Biochemist: The target is bacterial peptide deformylase.

Target sequence: MTPVTIRLYGDSVLRRKSREVKEMNRDIQKLINNMAKLMYQNKGLGLAAPQVGILKRVIVADVGDGLVSLVNPKILWRQGKDVMSEGCLSIPGINLEIKRSKEVIIEGLTKEGEKVQLGAVGLLARVLQHEIDHLDGMLIVDRVPKKIIKPIKKELDKIKATAQK

Starting minibinder: MSKEMKEFFIKRFEEIAKETNFEKKVLNEFIEVIKKYPTKMIRIKTHEDKLTLKLKTEKGIFFYADLIEGDKNAELKSIQLTKENAKDLV

Modelled complex:
């Protein structure tokens, strides 16, 4: 079994837009299962497919209330604003204060290909928005002013050097 | 959960009740749960002639129903979530 590692900041795969899944099949189900396993192993609250090198619109999240898996997720509606500290498994050791909607309604497909509309609030809403950003090549470093990034640039460069090995 | 998000889902259940053959009694019971409880998550899942409804309250009560269009045997169920069972119910 070939080990799967989480792609790190600096890897070009994290900056590309992920493609929609056209057909649900066993490969997508395996991807979801592997992503959930890797998320739990790394004690993460969410993971997106580009973080495992796969440019498909697939995300998983678990904030302590059970696993949420979504294929082709789309935010239909959002409300409220809140700022909280966010980390990312692809940017180890970095936490940034990120403004996001407090509440979202998200449409997508389950692992079994069922259509779902999910209304989420609080931490789950935040994690789902974070993972959807990954599908569009967006990282938390893109959501703060440059003055916040400048002091941590050496740390980001260290991560990038590791990713290129 | 905001009043606006609750209203979104209430309107969705009212539309489903008017436009389909899913059991109206269960849909109306779900609407009453949305009105009564502070709510953490609502999910509507559809596939062919099946509708699955799930709602988690802020107090850890999980309400759910599995409906089949034209079937009158559906019922609204509830369970208190624990750490062990929460992972299997999303």
């Amino acid at each position: 079994m070939t080990p799967v590692t989480i792609r790190l900041y600096g890897d070009s795969v994290l900056r590309r837009k992920s493609r929609e899944v056209k057909e649900m099949n066993r490969d997508i189900q395996k991807l979801i299962n592997n992503m959930a396993k890797l998320m739990y192993q790394n004690k993460g609250l969410g993971l997106a497919a580009p973080q495992v090198g796969i440019l498909k619109r697939v995300i998983v999240a678990d904030v302590g209330d059970g696993l949420v898996s979504l294929v082709n997720p789309k935010i239909l509606w959002r409300q409220g604003k809140d700022v909280m500290s966010e980390g990312c498994l692809s940017i180890p050791g970095i936490n940034l204060e990120i403004k996001r909607s407090k509440e979202v309604i998200i449409e997508g497909l389950t692992k079994e290909g069922e259509k779902v509309q999910l209304g989420a609030v609080g931490l789950l809403a935040r994690v789902l928005q974070h993972e959807i950003d990954h599908l569009d090549g967006m990282l938390i470093v893109d959501r703060v002013p440059k003055k916040i990034i400048k002091p941590i640039k050496k740390e980001l460069d260290k991560i990038k050097a590791t990713a290129q090995k | 959960m905001s009043k606006e998000m609750k209203e979104f889902f209430i309107k969705r259940f009212e539309e489903i009740a008017k436009e389909t053959n899913f059991e109206k009694k269960v849909l109306n019971e779900f609407i009453e749960v949305i009105k009564k409880y502070p709510t953490k998550m609502i999910r509507i899942k559809t596939h062919e002639d099946k509708l699955t409804l799930k709602l988690k309250t802020e107090k850890g009560i999980f309400f759910y129903a599995d409906l089949i269009e034209g079937d009158k045997n559906a019922e609204l169920k509830s369970i208190q979530l624990t750490k062990e069972n929460a992972k299997d119910l999303v």

Structural biologist: Every structure and binding outcome here comes from computation, and none from experiment.

Biochemist: Does the binder mutation K45I leave binding unchanged?

Structural biologist: No, predicted binding goes up, and this candidate becomes the baseline. K45, on the binder's first strand, lies against target T110 and forms a salt bridge with E114. Isoleucine gives up the charge pair but still touches both residues and adds target V116. A branched hydrophobic side chain seems to suit this patch better.

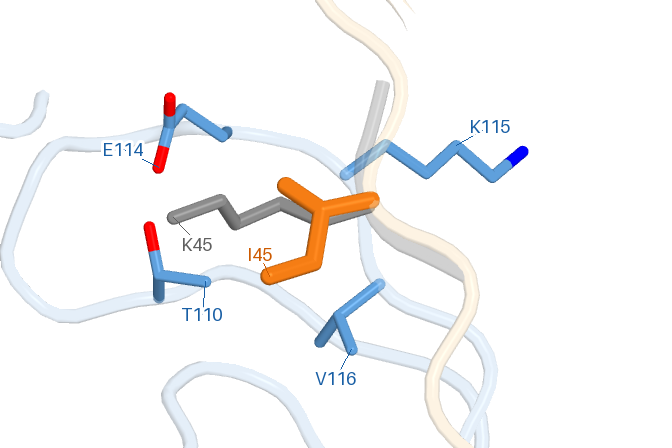
K45I beside target T110, E114, K115 and V116, with the old side chain gray, the new one orange and target residues blue. The close-ups each come from a single predicted structure, whose polar contacts are dashed; the text goes by what most predictions agree on, which may be fewer bonds.

Biochemist: What is the verdict on R12P+I45R: tighter, looser or the same?

Structural biologist: Much looser in the prediction, so the baseline stays. Arginine at 45 restores the salt bridge to target E114 but loses T110. In the binder's first helix, proline removes R12's hydrogen bond to target Q117, and binder E4 lets go of target Q79. Proline lacks a backbone NH and may distort the helix, though the two mutations' effects can't be separated.

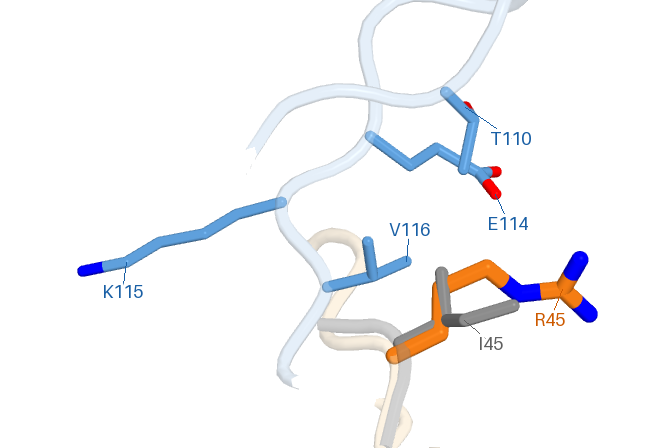
I45R with target T110, E114, K115 and V116.

Biochemist: Is complex formation favoured or disfavoured by K56L+G60N?

Structural biologist: Favoured, as modelled, and both mutations carry forward. On the binder's second strand, K56 hydrogen-bonds to the backbone of target D65, whereas leucine rests against that residue. On the third strand, glycine has no lasting contact and asparagine just reaches D65. The pair may fit this target loop more snugly, but neither earns the credit alone.

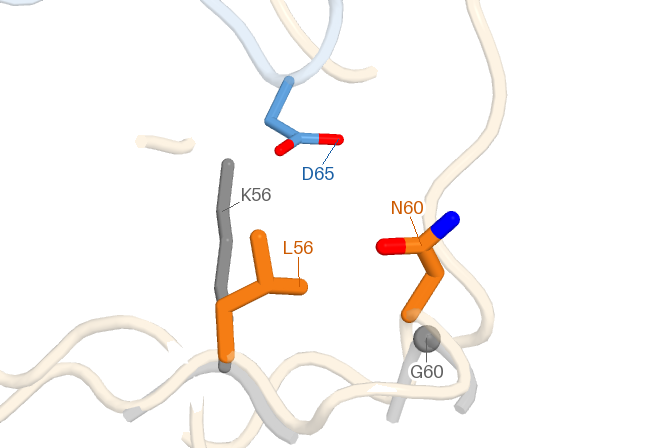
K56L+G60N around target D65.

Biochemist: How does predicted affinity respond to E4S+M5Y?

Structural biologist: It holds about steady, and the baseline is kept. Serine loses E4's hydrogen bond to target Q79 and only grazes W77 and E103. Tyrosine, like methionine, covers target W77, I105 and G119, but exchanges V104 for V121. Binder M1 and S2 lose their contacts while F8 and F9 gain some, so losses and gains may cancel.

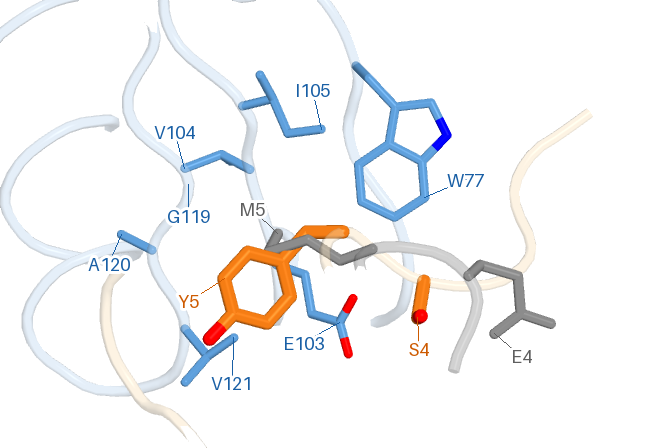
E4S+M5Y among target W77, E103, I105, G119 and V121.

Biochemist: Is binding unchanged by F9M?

Structural biologist: Yes, essentially unchanged in the prediction, so F9 stays. Either side chain reaches from the first helix to target I105 and G119, with some reshuffling of neighbouring contacts. A flexible hydrophobic chain can apparently stand in for the aromatic ring.

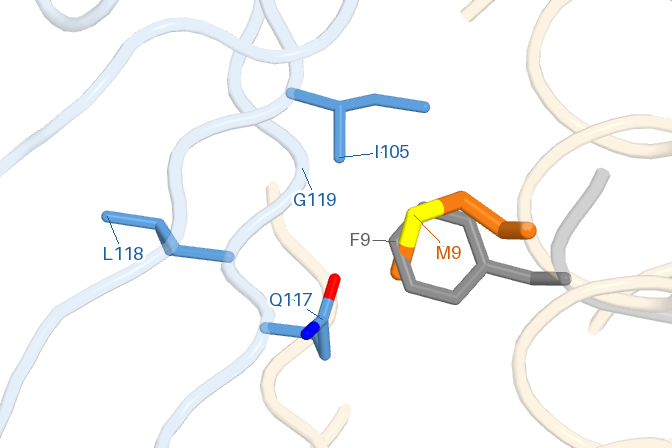
F9M facing target I105, Q117, L118 and G119.

Biochemist: Tighter, looser or the same with M1L+F8H?

Structural biologist: Looser, as computed, and neither is kept. Leucine at the binder's N-terminus retains target V121 and adds A120. Histidine retains F8's contact with target I105 and adds a hydrogen bond to Q117. Those gains don't explain the drop. Putting a more polar ring against I105 may be costly, but this pair doesn't isolate that.

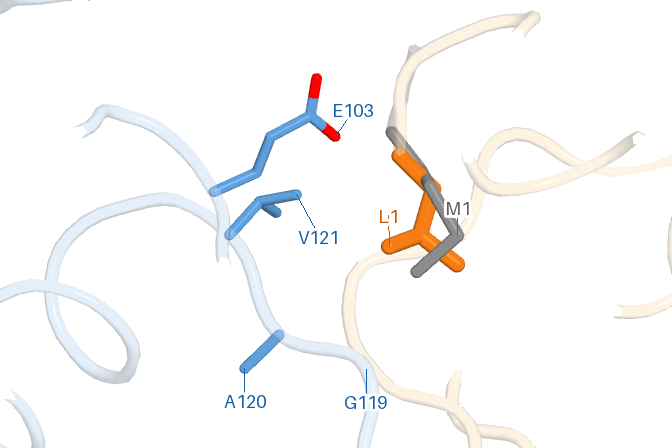
M1L near target E103, G119, A120 and V121.

Biochemist: Does A86S favour or disfavour the complex?

Structural biologist: Neither; predicted formation is about the same, and alanine stays. This binder loop residue only skims target D65 and G66. Serine brushes G64 as well, but its hydroxyl finds no steady hydrogen bond on the target, which may be why it adds so little.

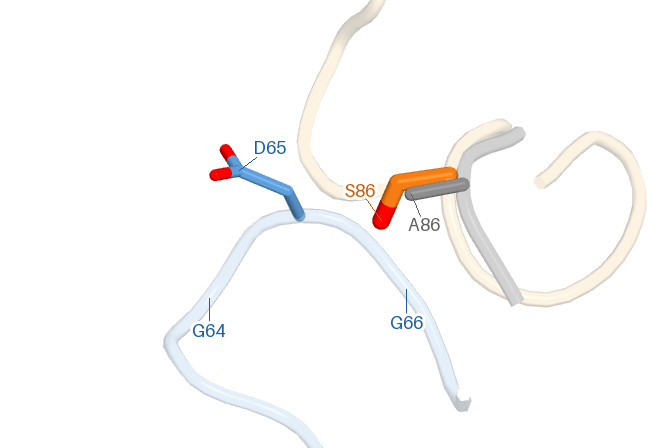
A86S beside target G64, D65 and G66.

Biochemist: Describe the change in predicted affinity with M1R+A86L.

Structural biologist: Predicted affinity falls, so the baseline stands. Leucine settles against target D65 and G66, but arginine gives up M1's contact with target V121 and scarcely reaches E103. Binder S2 loses a hydrogen bond to E103, and binder M5 shifts from target E103 and V104 toward A120. Disturbing the N-terminus may outweigh the gains, although the bulkier loop residue could also contribute.

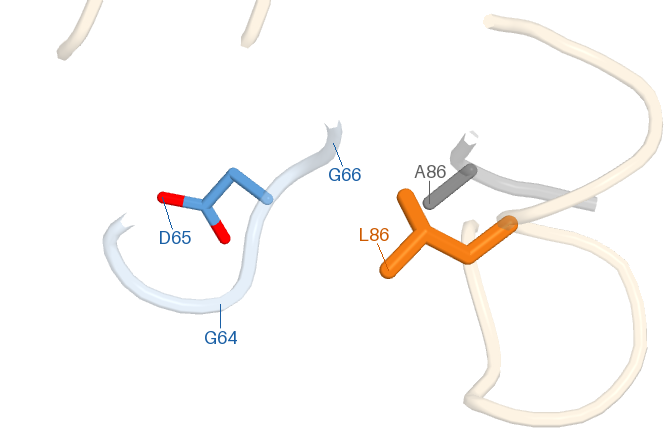
A86L beside target G64, D65 and G66.

Biochemist: Does T39M+R43Y leave binding as it is?

Structural biologist: Yes, modelled binding is about level, and neither is adopted. Binder loop position 39 hardly meets target V121 with either side chain. On the first strand, tyrosine lies over target V116 and L118 just as arginine does, suggesting that this contact doesn't need a positive charge.

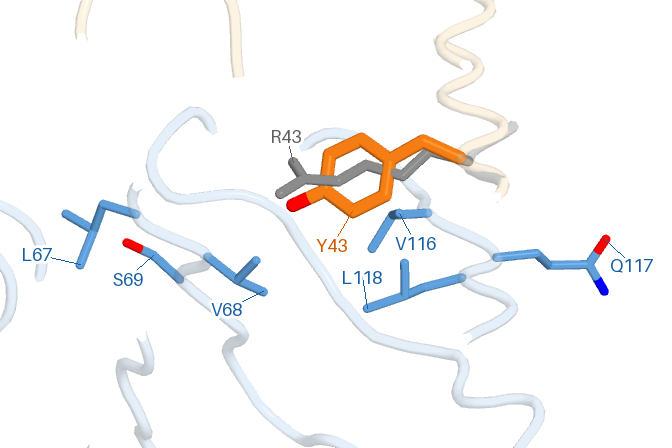
R43Y with target L67, V68, S69, V116, Q117 and L118.

Biochemist: And the verdict on E4N+R43A: tighter, looser or the same?

Structural biologist: Tighter by prediction, making this the new baseline. Asparagine drops E4's charge while keeping contact with target W77 and a hydrogen bond to Q79. Alanine only grazes target V116, Q117 and L118, yet binder N60 now hydrogen-bonds to target D65, and binder L89 nestles against D65 and G66. Removing the long arginine may let the binder's tail approach that loop, but E4N could share the credit.

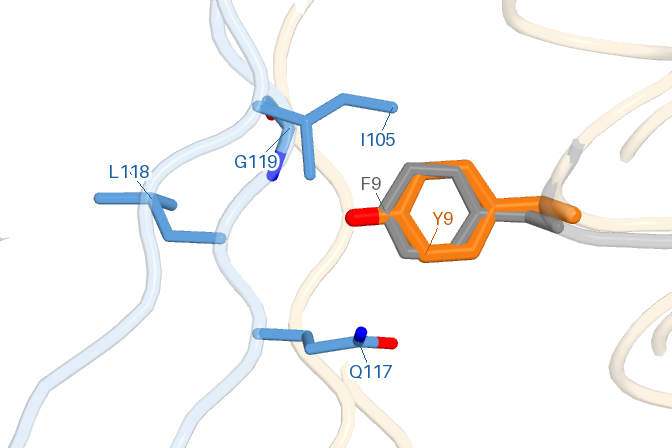
F9Y facing target I105, Q117, L118 and G119.

Biochemist: Set that comparison aside to consider the candidate that precedes it. Against the baseline that still has E4 and R43, is the complex favoured or disfavoured by F9Y+I45L?

Structural biologist: Disfavoured in the model, and both are dropped. Tyrosine keeps F9's contacts with target I105 and G119 and adds a hydrogen bond to the G119 backbone. Leucine keeps target E114 and V116 but loses T110. Isoleucine's branching close to the backbone may suit the strand better, or burying the tyrosine hydroxyl may cost more than its bond returns. E4N+R43A is the pair that carries forward.

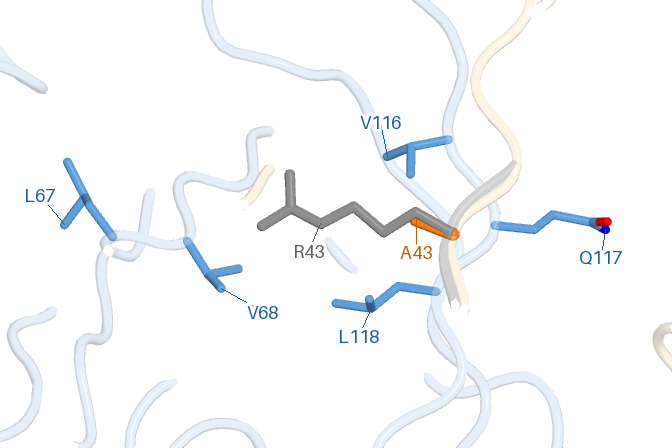
R43A with target L67, V68, V116, Q117 and L118.

Biochemist: What happens to predicted affinity with A43Y+L89W?

Structural biologist: It falls, so A43 and L89 remain. Tyrosine regains contact with target V116 and L118, but the binder's tail loses its hold. L89 touches target D65, G66 and V68 and pairs its backbone with L67; tryptophan does none of this. Binder V90 also releases L67 and V68, and N60 loses its bond to D65. Extra bulk at either position may displace the tail.

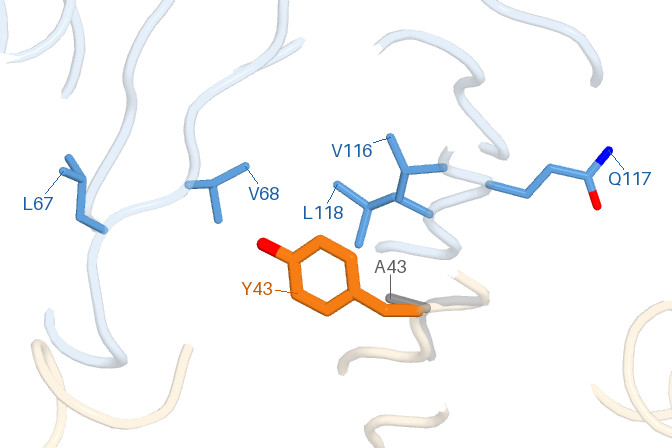
A43Y with target L67, V68, V116, Q117 and L118.

Biochemist: Does S2Y+L81Y leave binding unchanged?

Structural biologist: Yes, roughly, as predicted, and the baseline holds. Tyrosine at 2 trades serine's hydrogen bonds with target Q79 and E103 for contact with W77, while binder M1 and N4 lose their contacts. Aromatic packing may compensate. Binder position 81 stays at the fringe of target D65 either way.

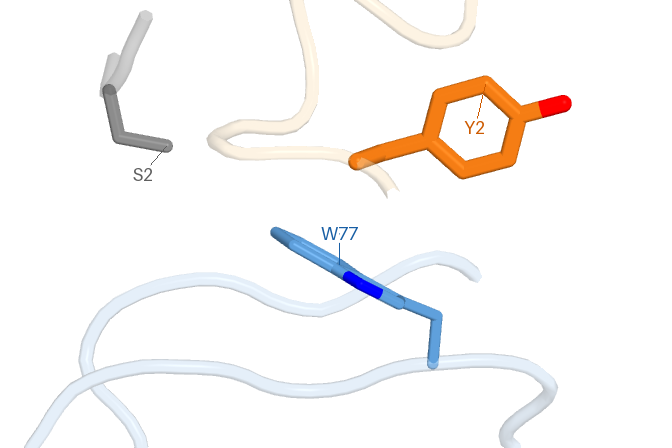
S2Y beside target W77, with the old binder laid onto the new pose.

Biochemist: Is F8V+D88L tighter, looser or the same?

Structural biologist: About the same, as computed, so neither carries forward. Valine still reaches target I105, suggesting that a smaller nonpolar group can serve at 8. Leucine leans on target L67, which aspartate only brushes, and binder V90 gains a backbone hydrogen bond to target S69, without a clear net benefit.

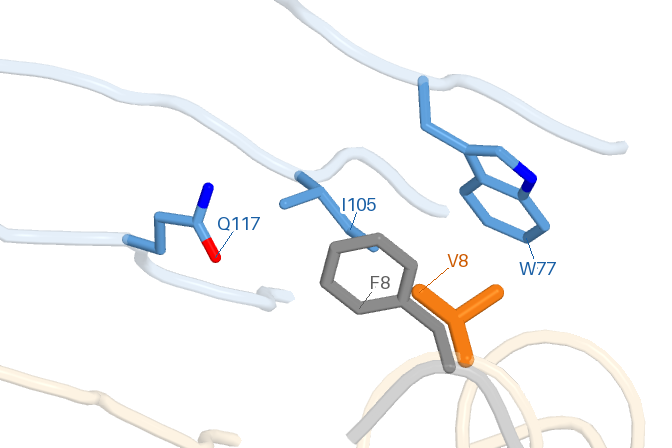
F8V near target W77, I105 and Q117.

Biochemist: Is complex formation favoured or disfavoured by I42H+I45E?

Structural biologist: Disfavoured in the prediction, so both isoleucines stay. Histidine preserves the backbone hydrogen bond to target G119. Glutamate still touches target T110 and V116 but brings a negative charge close to E114. Repulsion is a plausible cause, though a cost from histidine can't be excluded.

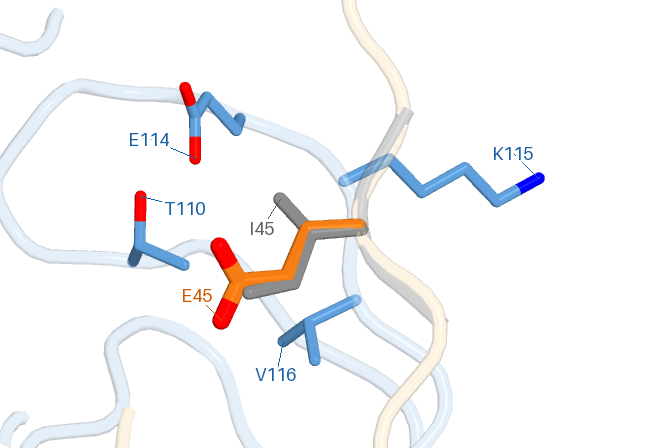
I45E with target T110, E114, K115 and V116.

Biochemist: Describe what R12E+K40R does to predicted affinity.

Structural biologist: It stays about level, and the baseline is retained. Binder position 12 now only skims target Q117, whichever charge it carries. Arginine at 40 preserves lysine's salt bridge to target D65 and backbone bond to V121, so either positive residue seems to serve. Binder L81 gains contact with D65 as N60 loses its hydrogen bond there.

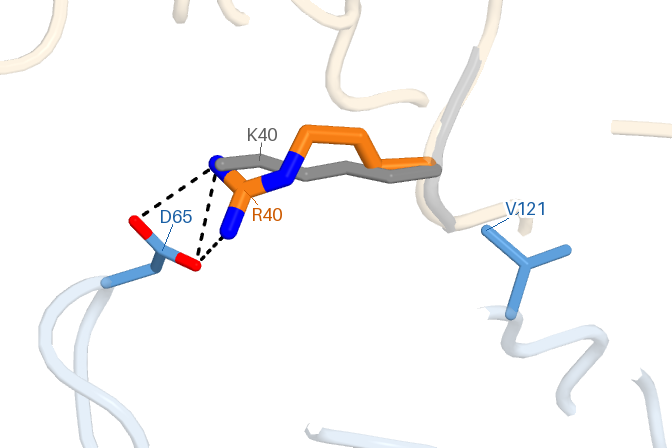
K40R with target D65 and V121.

Biochemist: Is binding left unchanged by K87I?

Structural biologist: Yes, expected binding is much the same, and lysine stays. This binder residue hydrogen-bonds to target L67 backbone to backbone. Isoleucine makes the same bond, so the side chain appears to matter little.

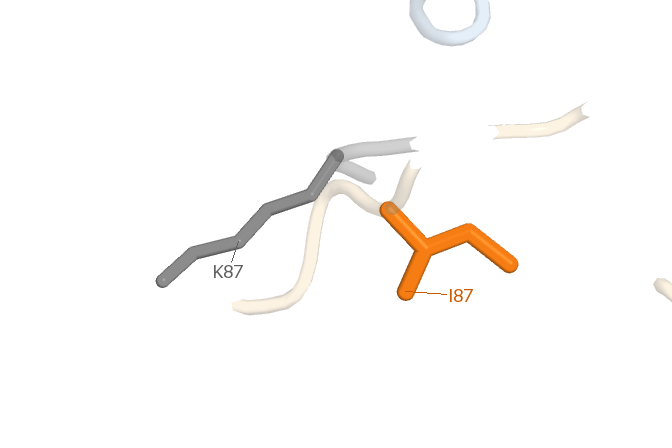
K87I, with no target residue close enough to be drawn.

Biochemist: What is the verdict on M41V+K87E: tighter, looser or the same?

Structural biologist: About the same in the model, and neither is kept. M41 rests on target L118, while the shorter valine only grazes L118, G119 and L124. Glutamate at 87 loses the backbone bond to target L67, and binder N60 loses its bond to D65. The contacts don't explain why these losses are tolerated.

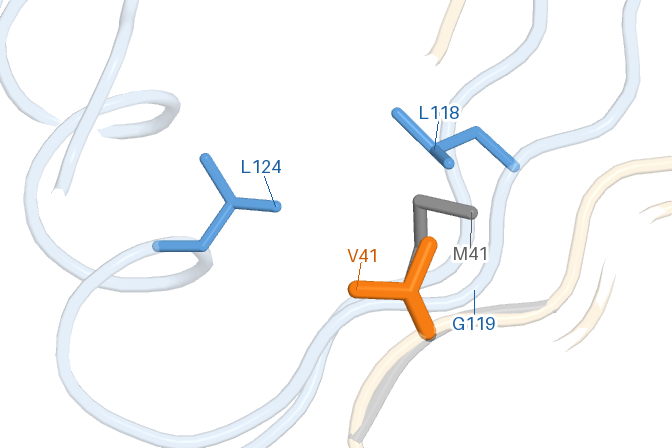
M41V near target L118, G119 and L124.

Biochemist: Which candidate is best overall?

Structural biologist: The one carrying E4N+R43A+K45I+K56L+G60N. Its predicted binding is far better than the starting design's, and its interface is modelled with confidence.

Final sequence: MSKNMKEFFIKRFEEIAKETNFEKKVLNEFIEVIKKYPTKMIAIITHEDKLTLKLLTEKNIFFYADLIEGDKNAELKSIQLTKENAKDLV

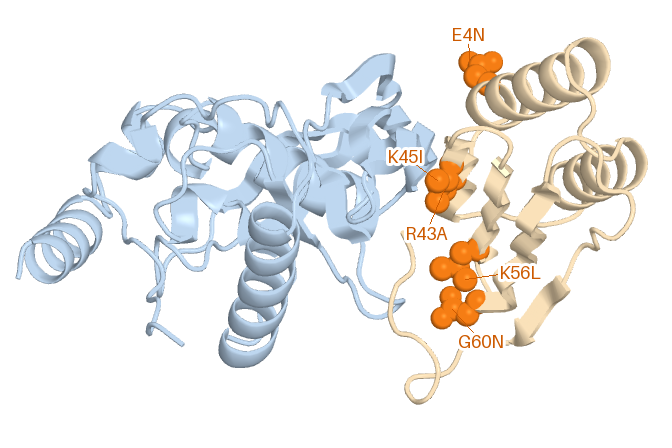
The whole final complex, with the target pale blue, the binder pale orange and side chains that differ from the start as orange spheres.

Biochemist: What does this target want from a binder?

Structural biologist: The predictions favour a strand whose backbone pairs through binder positions 40, 42, 44 and 46 with target V121, G119, Q117 and K115. Isoleucine at 45, covering target T110, E114 and V116, is the one gain isolated by a single mutation. Lysine or arginine at 40 complements target D65, and leucine at 56 with asparagine at 60 is favoured beside it.

On the helix, they favour hydrophobic side chains at 5, 8 and 9 over target W77, I105 and G119, with some freedom in size. Alanine at 43 is favoured together with asparagine at 4, in a design whose tail residues L89 and V90 lie along the target from D65 to S69.

They argue against proline in the helix, charge at 45, histidine at 8, and bulky aromatics at 43 and 89 together, and both candidates replacing M1 fare worse. Most of those warnings rest on paired mutations, so they are less certain than the preference for isoleucine at 45.